Designing a minibinder against PipB

A phenylalanine stands out on a surface made of loops, the one aromatic side chain among small hydrophobic, polar and charged neighbours. This is our site, and it belongs to the secreted effector protein PipB from Acaryochloris thomasi.

Here is the target sequence, which may be one domain of the protein: MNYRALLALTLFPLLLGSVAQAENPDHVKKLLKSGRCSKCDLTGADLAAANLRKANLQGADLTNANLNLADLTGANLSDANLTGASLVFVDFTGATLNGAQLTDAVIEGGDQFGRAGSFDKATLPNGIEARP

And here is the starting design, a helical minibinder of 85 residues: SPPPTATEVLRQAELLRKRARELGHEDKVAFVLKNIDDAAEDGSVANDRLAELLDALDEKVRETPPGSLTEADVVRVVDAWAASG

This is the structural model for those sequences.
């Protein structure tokens, strides 16, 4: 039975607003439960401090998502859309960002891409494509 | 007034680490404090920005009953700080 963020969507998040920010709460739940959400719609998702180690987010739409403090160690973000996402103090160690779109993403806390496993052809926050 | 030095930021972070430990909050702030240390050492974030984050974290640590700080409390501080910059 698909829960529409079940009661939590209606009860807790409406009071605090946290769950109501996600465009597709079922995809957020799938990601947090299984770690697999390739090509999912995660636009505007509140994924702050989420444990997303080794998550499969290939091709996922994370436009404007809040990923502050998230653990993306070893995650597959190939071809993901991170346009406008907030990525403050994110752990990208070993993550794959090949082809990812990071235009206008907010990255604070140093050059986190230096620890990524790869980011060939990613579009960087300034709009420039990374090349090998 | 001149912005704090990296040394002053690191000292402020260490004082906060000690206070968080005394109040049973250390595990919740450890990750953010490590990132602050790294940013102060490599210059990737302006020192006055880091001092502002440390002030906000310190306020949250001091106002929260011992042992009751949550990950969500820390996230809210970081989110507000990120939005202010």
């Amino acid at each position: 039975m698909n829960y529409r963020a079940l009661l939590a969507l209606t009860l807790f998040p409406l009071l605090l607003g946290s769950v109501a920010q996600a465009e597709n709460p079922d995809h957020v739940k799938k990601l947090l439960k299984s770690g697999r959400c390739s090509k999912c719609d995660l636009t505007g998702a509140d994924l702050a401090a989420a444990n997303l180690r080794k998550a499969n987010l290939q091709g996922a739409d994370l436009t404007n998502a809040n990923l502050n403090l998230a653990d993306l160690t070893g995650a597959n973000l190939s071809d993901a859309n991170l346009t406008g996402a907030s990525l403050v103090f994110v752990d990208f160690t070993g993550a794959t960002l090949n082809g990812a779109q990071l235009t206008d993403a907010v990255i604070e806390g140093g050059d986190q891409f230096g620890r990524a496993g790869s980011f060939d052809k990613a579009t960087l926050p300034n709009g420039i494509e990374a090349r090998p | 007034s001149p912005p704090p030095t990296a040394t002053e930021v690191l000292r402020q972070a260490e004082l906060l680490r000690k206070r968080a430990r005394e109040l049973g909050h250390e595990d919740k702030v450890a990750f953010v404090l490590k990132n602050i240390d790294d940013a102060a050492e490599d210059g990737s974030v302006a020192n006055d920005r880091l001092a502002e984050l440390l002030d906000a974290l310190d306020e949250k640590v001091r106002e929260t009953p011992p042992g009751s700080l949550t990950e969500a409390d820390v996230v809210r501080v970081v989110d507000a700080w990120a939005a202010s910059g």

Every structure and outcome here comes from a computer prediction of the interface, with no experiment behind it.

That phenylalanine is the target's F89, and the binder begins with N35, L53 and W81 against it. W81 also touches target V88 and E108, and binder R49 makes a salt bridge to that glutamate. Target L69 meets the binder's F31, V32 and V78. Along the binder's fourth helix, E71 rests on target A49, V75 rests on target A48, and D79 hydrogen bonds to target N66 and N68. We compare each candidate with the best design so far, which we call the template. Mutations always refer to the binder.

We begin with L53T and V75I, which together are predicted to be strongly damaging. In the template, L53 in the third helix leans on target F89, and V75 on target A48. The candidate has no reliable placement on the target. Threonine may be too short and polar for the aromatic ring, or isoleucine too bulky beside the alanine.

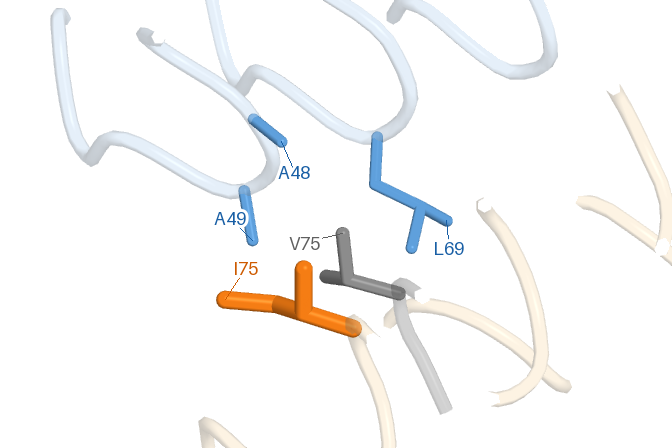
V75I near target A48, A49 and L69, with the old side chain in gray, the new in orange and target residues in blue. Here and below, any dashes link polar atoms that lie close in one sampled model; only those that persist from model to model count as bonds in the text.

Next come F31D, A40L and E71D, and predicted binding is greatly reduced. F31, in the second helix, covers target L69 in the template and E71 touches target A49, while binder A40 has no regular partner. The new contacts are uncertain. Putting a carboxylate against a leucine is a plausible cost, though we cannot separate it from the other changes.

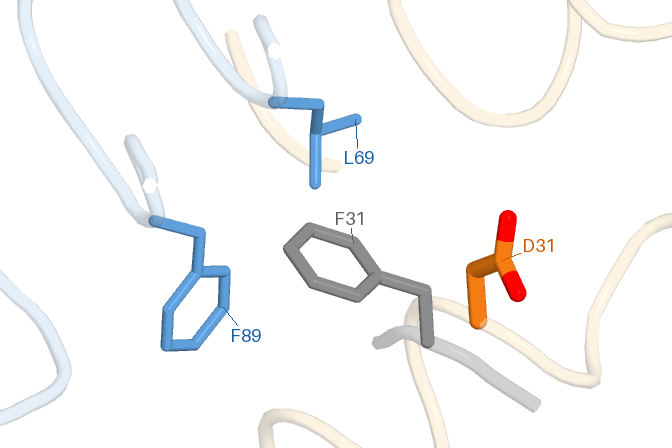
F31D beside target L69 and F89.

The combination of H25D, N35H and E71Q is predicted to be neutral. Histidine at 35, in the second helix, keeps the contact with target F89 and adds a hydrogen bond to its backbone. Glutamine at 71 still lies against target A49, and position 25 stays out of the interface. The extra bond brings no net gain in this company, so the template stands.

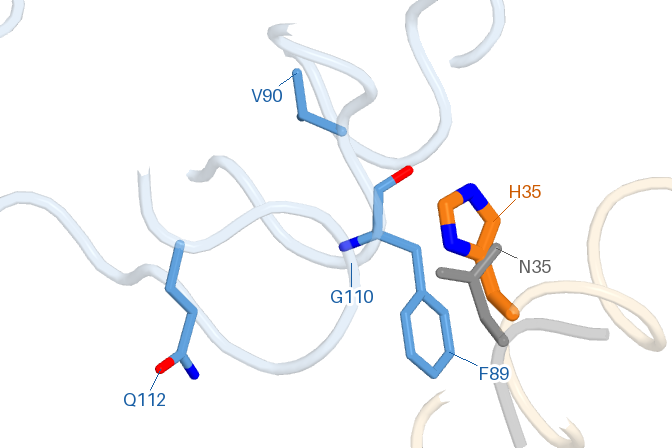
N35H among target F89, V90, G110 and Q112.

Now take R49W, L53T and W81Y, a set predicted to be highly deleterious. It removes the third-helix charge that pairs with target E108 and alters side chains that enclose target F89, and the binder can no longer be positioned with confidence. L53T has now appeared in two poor candidates, which makes it suspect, although both carry other mutations.

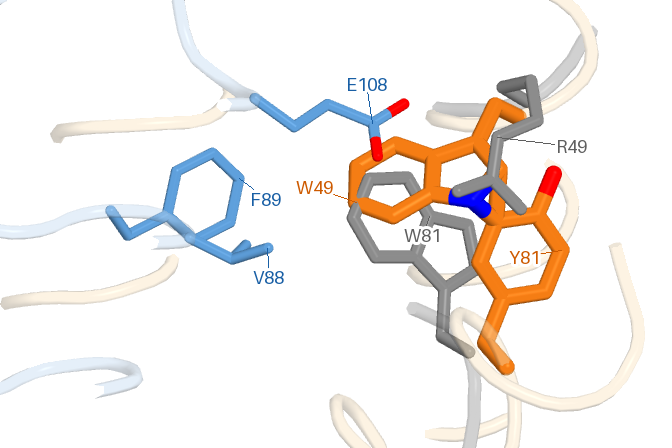
R49W and W81Y overlaid on the template's pose, with target V88, F89 and E108.

With A13M, N35D and E71D, predicted binding is sharply reduced. In the template, A13 in the first helix makes no lasting contact, N35 meets target F89, and E71 meets target A49. No trustworthy complex emerges. Perhaps aspartate at 35 suffers from holding a negative charge against a nonpolar ring.

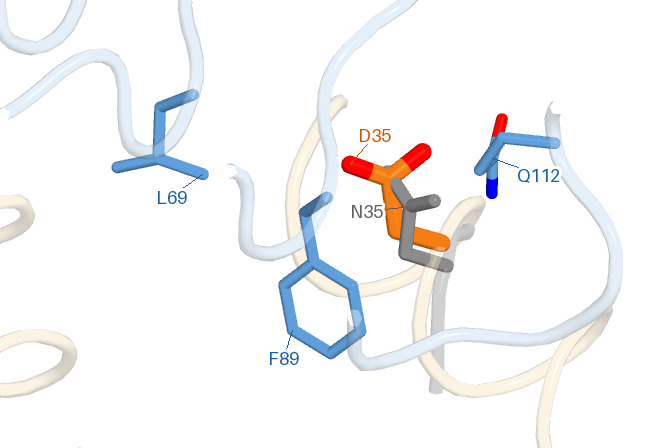
N35D superimposed on the template's pose, near target L69, F89 and Q112.

E41D, on its own, is predicted to be damaging. This second-helix residue has no consistent target contact and keeps its charge, yet the binder's placement becomes uncertain. The contacts do not explain this. One possibility is that aspartate, a poorer helix former than glutamate, unsettles the helix.

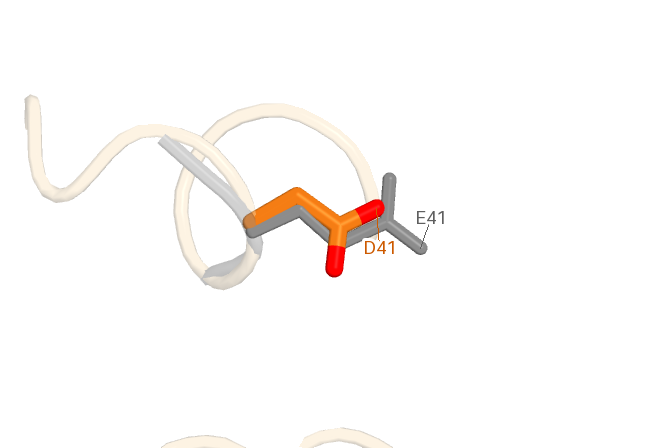
E41D on the template's pose, with no target residue near enough to draw.

Pairing N35I with V45A is predicted to be severely damaging. The template's N35 lies on target F89, while V45, in a binder loop, only grazes target E108 and G109. We have no dependable new contacts to read. A branched isoleucine may fit poorly beside the ring, and alanine would give the loop even less reach.

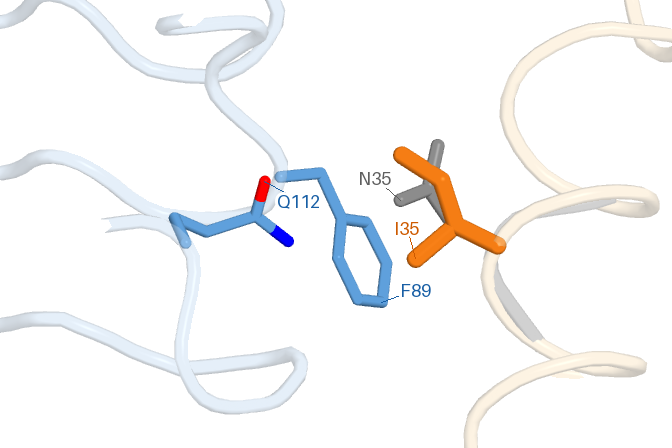
N35I placed on the template's pose, beside target F89 and Q112.

For D38L with R49K, predicted binding is reduced. Binder D38, in the second helix, has no stable partner in the template, whereas R49 pairs with target E108. Lysine keeps the charge but lacks arginine's length and broad hydrogen-bonding tip, so that pairing might weaken. With the candidate's position unresolved, this remains a guess.

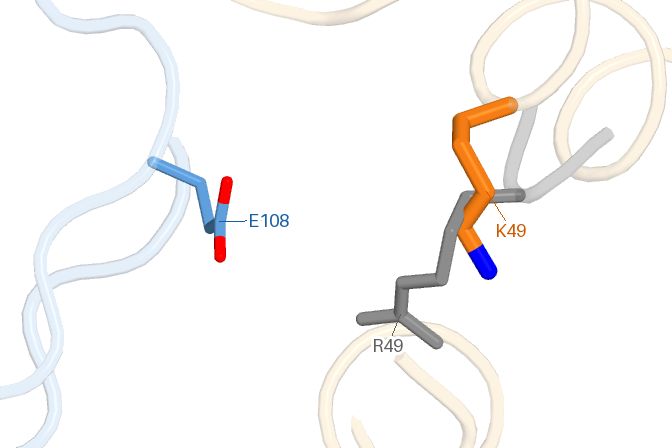
R49K and target E108.

S44H and V78I together are predicted to be deleterious. In the template, loop residue S44 brushes target G109 and G110, and V78 in the fourth helix presses on target L69. Both replacements are larger, so crowding at either place could be responsible, but the modelled complex is too uncertain to say.

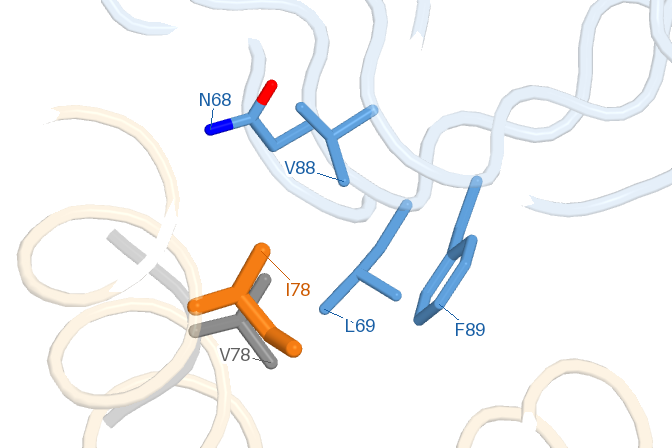
V78I among target N68, L69, V88 and F89.

Combine V32S, V45R and E71M, and predicted binding is much reduced. Serine replaces a hydrophobic partner of target L69, arginine enters the loop near target E108, and methionine replaces the glutamate beside target A49. The binder finds no convincing orientation. Losing nonpolar cover on the leucine is one reasonable explanation. Our template is still the starting design.

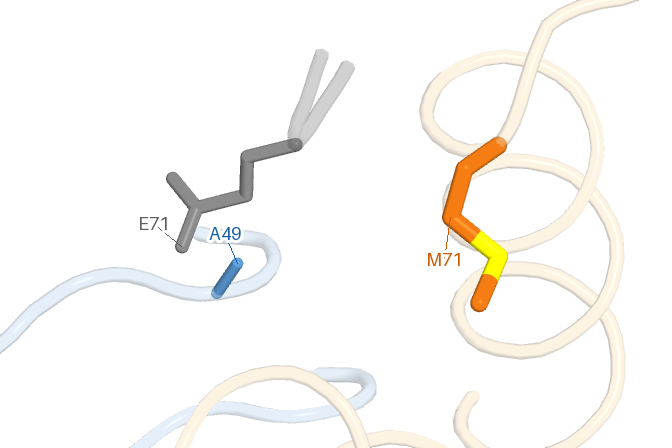
E71M mapped onto the template's pose, next to target A49.

Now consider F31R with N35H, a pair predicted to be advantageous. Where phenylalanine lay against target L69, arginine hydrogen bonds to that residue's backbone. Histidine again rests on target F89 and bonds to its backbone, and binder V32 now reaches F89 too. Loops often leave backbone groups available, which may be why these polar side chains suit the site. Since N35H appeared in a neutral candidate, it is tempting to credit the arginine, but neither mutation is tested alone. Both go into the new template.

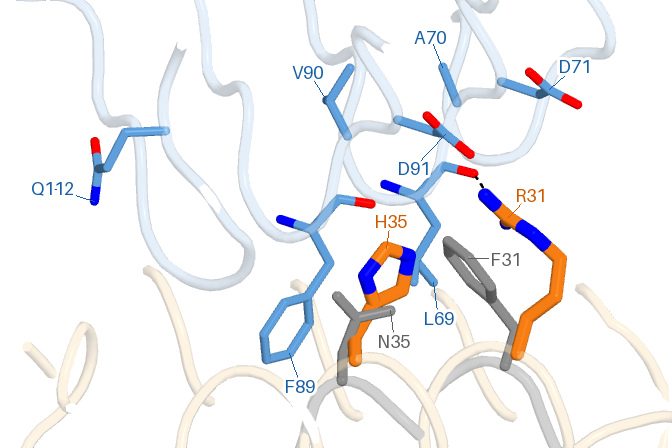
N35H and F31R with target residues including L69, A70, F89 and D91.

On that template, D38R, V45I and D79E are predicted to be beneficial. Aspartate at 38 only skimmed target R115. Arginine lies against it, despite their like charges, and forms a salt bridge with target D91. Isoleucine at 45 keeps valine's contact with target E108 and extends to F89, while glutamate at 79 preserves the hydrogen bonds to target N66 and N68.

Elsewhere, target D91 gains a salt bridge from binder K34 and a contact from binder H35. Binder V75 reaches target L69, though W81 lets go of target V88. Engaging the target's aspartate plausibly contributes to the gain, and all three mutations are carried forward.

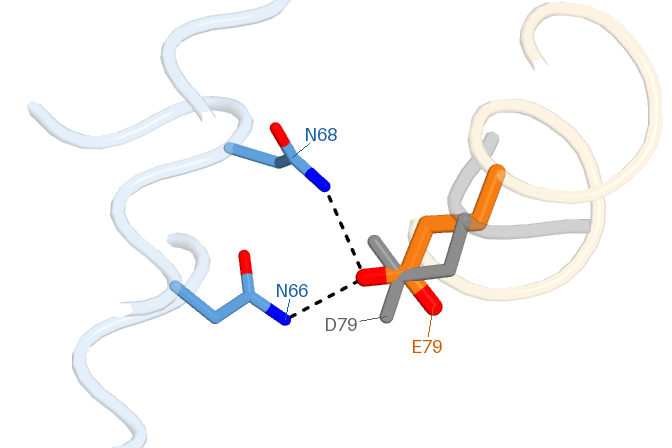
D79E facing target N66 and N68.

With H35F, R38K and W81F, predicted binding is greatly reduced. Phenylalanine at 35 touches target F89, V90 and D91 but cannot make histidine's hydrogen bond. Lysine at 38 loses the salt bridge to target D91 while staying near the positive R115. The smaller ring at 81 still meets target F89 and E108, although binder I45 slips off E108. The lost polar interactions seem the likeliest cost, and we keep the template.

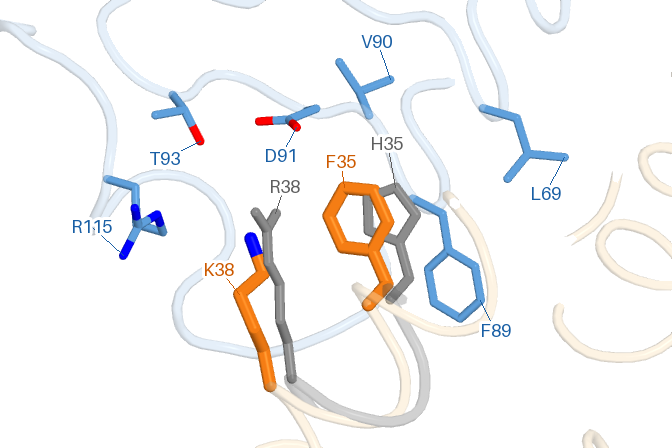
H35F and R38K with target residues including F89, V90, D91 and R115.

The single mutation E71D is predicted to be advantageous. In the current template the glutamate hardly reaches target A49, and the shorter aspartate settles against it. The charge is the same, so a closer fit is the likely reason. We saw this mutation in two strongly damaging candidates, which suggests that its companions, or the earlier template, accounted for those results. It now joins the template.

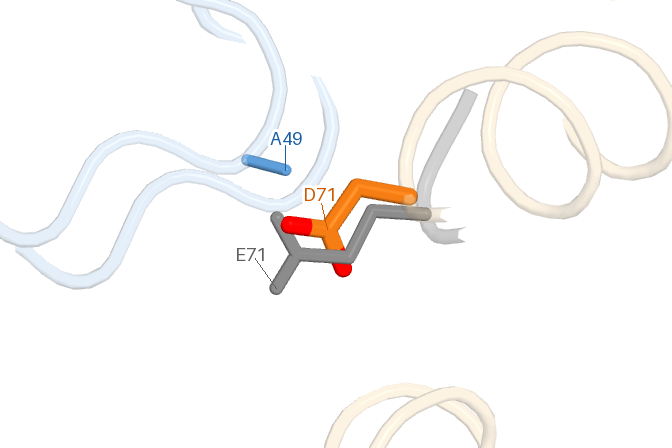
E71D alongside target A49.

R38Q with S44L is predicted to be deleterious. Glutamine stays against target R115 and removes the like-charge pairing, but gives up the salt bridge to target D91. Leucine in the loop makes fuller contact than serine, lying on target G110 and D111. Meanwhile binder R31 picks up the target's D71 and loses a hydrogen bond that it makes in the template to the backbone of target A49. The added packing apparently does not repay the polar losses, and neither mutation is kept.

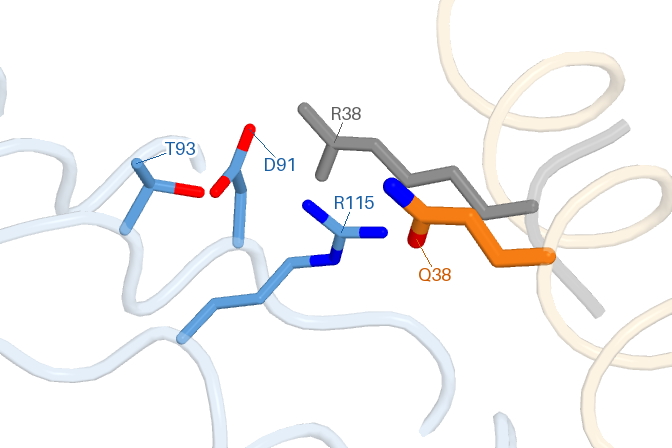
R38Q near target D91, T93 and R115.

Under R38K, I45V and A82Y, predicted binding is reduced. Lysine again sits by target R115 without bridging to D91, and valine withdraws from target F89, only brushing E108 and G109. Tyrosine at 82, in the fourth helix, extends alanine's contact with target V88 to V106 and E108. Binder R31 trades its backbone bond at target A49 for one at A70 and touches the target's D71. The missing salt bridge is a recurring suspect, though the shorter loop side chain may matter too. The template is unchanged.

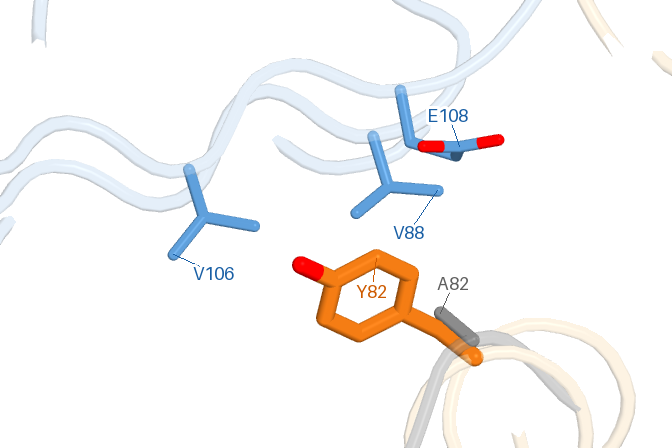
A82Y against target V88, V106 and E108.

The best design overall therefore carries F31R, N35H, D38R, V45I, E71D and D79E. Its predicted binding is greatly improved over the start, and its interface is modelled with confidence.

Here is its sequence: SPPPTATEVLRQAELLRKRARELGHEDKVARVLKHIDRAAEDGSIANDRLAELLDALDEKVRETPPGSLTDADVVRVVEAWAASG

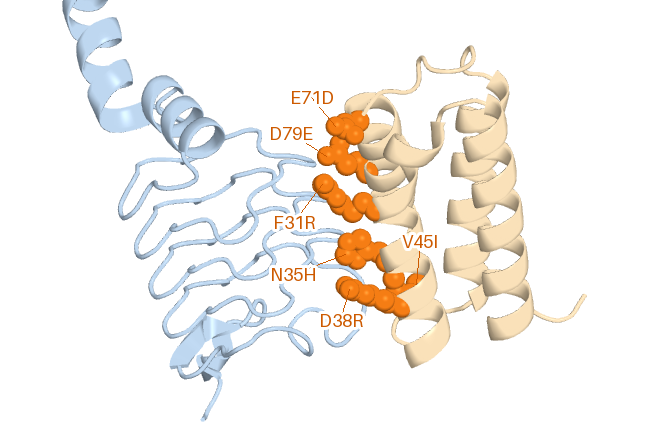
The whole final complex, with the target pale blue, the binder pale orange and side chains that differ from the start as orange spheres.

So what does this target want? The predictions favor hydrophobic cover over its F89 and L69, supplied by binder V32, I45, L53, V75, V78 and W81. Around that core, they favor polar side chains that reach the loop backbones, with arginine at binder position 31 and histidine at 35. Target D91 is best met by binder K34 together with arginine at 38, where neither lysine nor glutamine keeps the salt bridge. On the fourth helix, they favor a short aspartate at 71 against target A49, and retain an acid at 79 for target N66 and N68.

The predictions discourage small polar residues in the hydrophobic core, aspartate at binder positions 31, 35 or 41, and purely nonpolar side chains at 35. Most of these preferences are inferred from mutations made in groups, and only E41D and E71D are isolated. Taken together, they favor a binder that covers the target's phenylalanine and leucine without trading away the surrounding hydrogen bonds and salt bridges for extra bulk.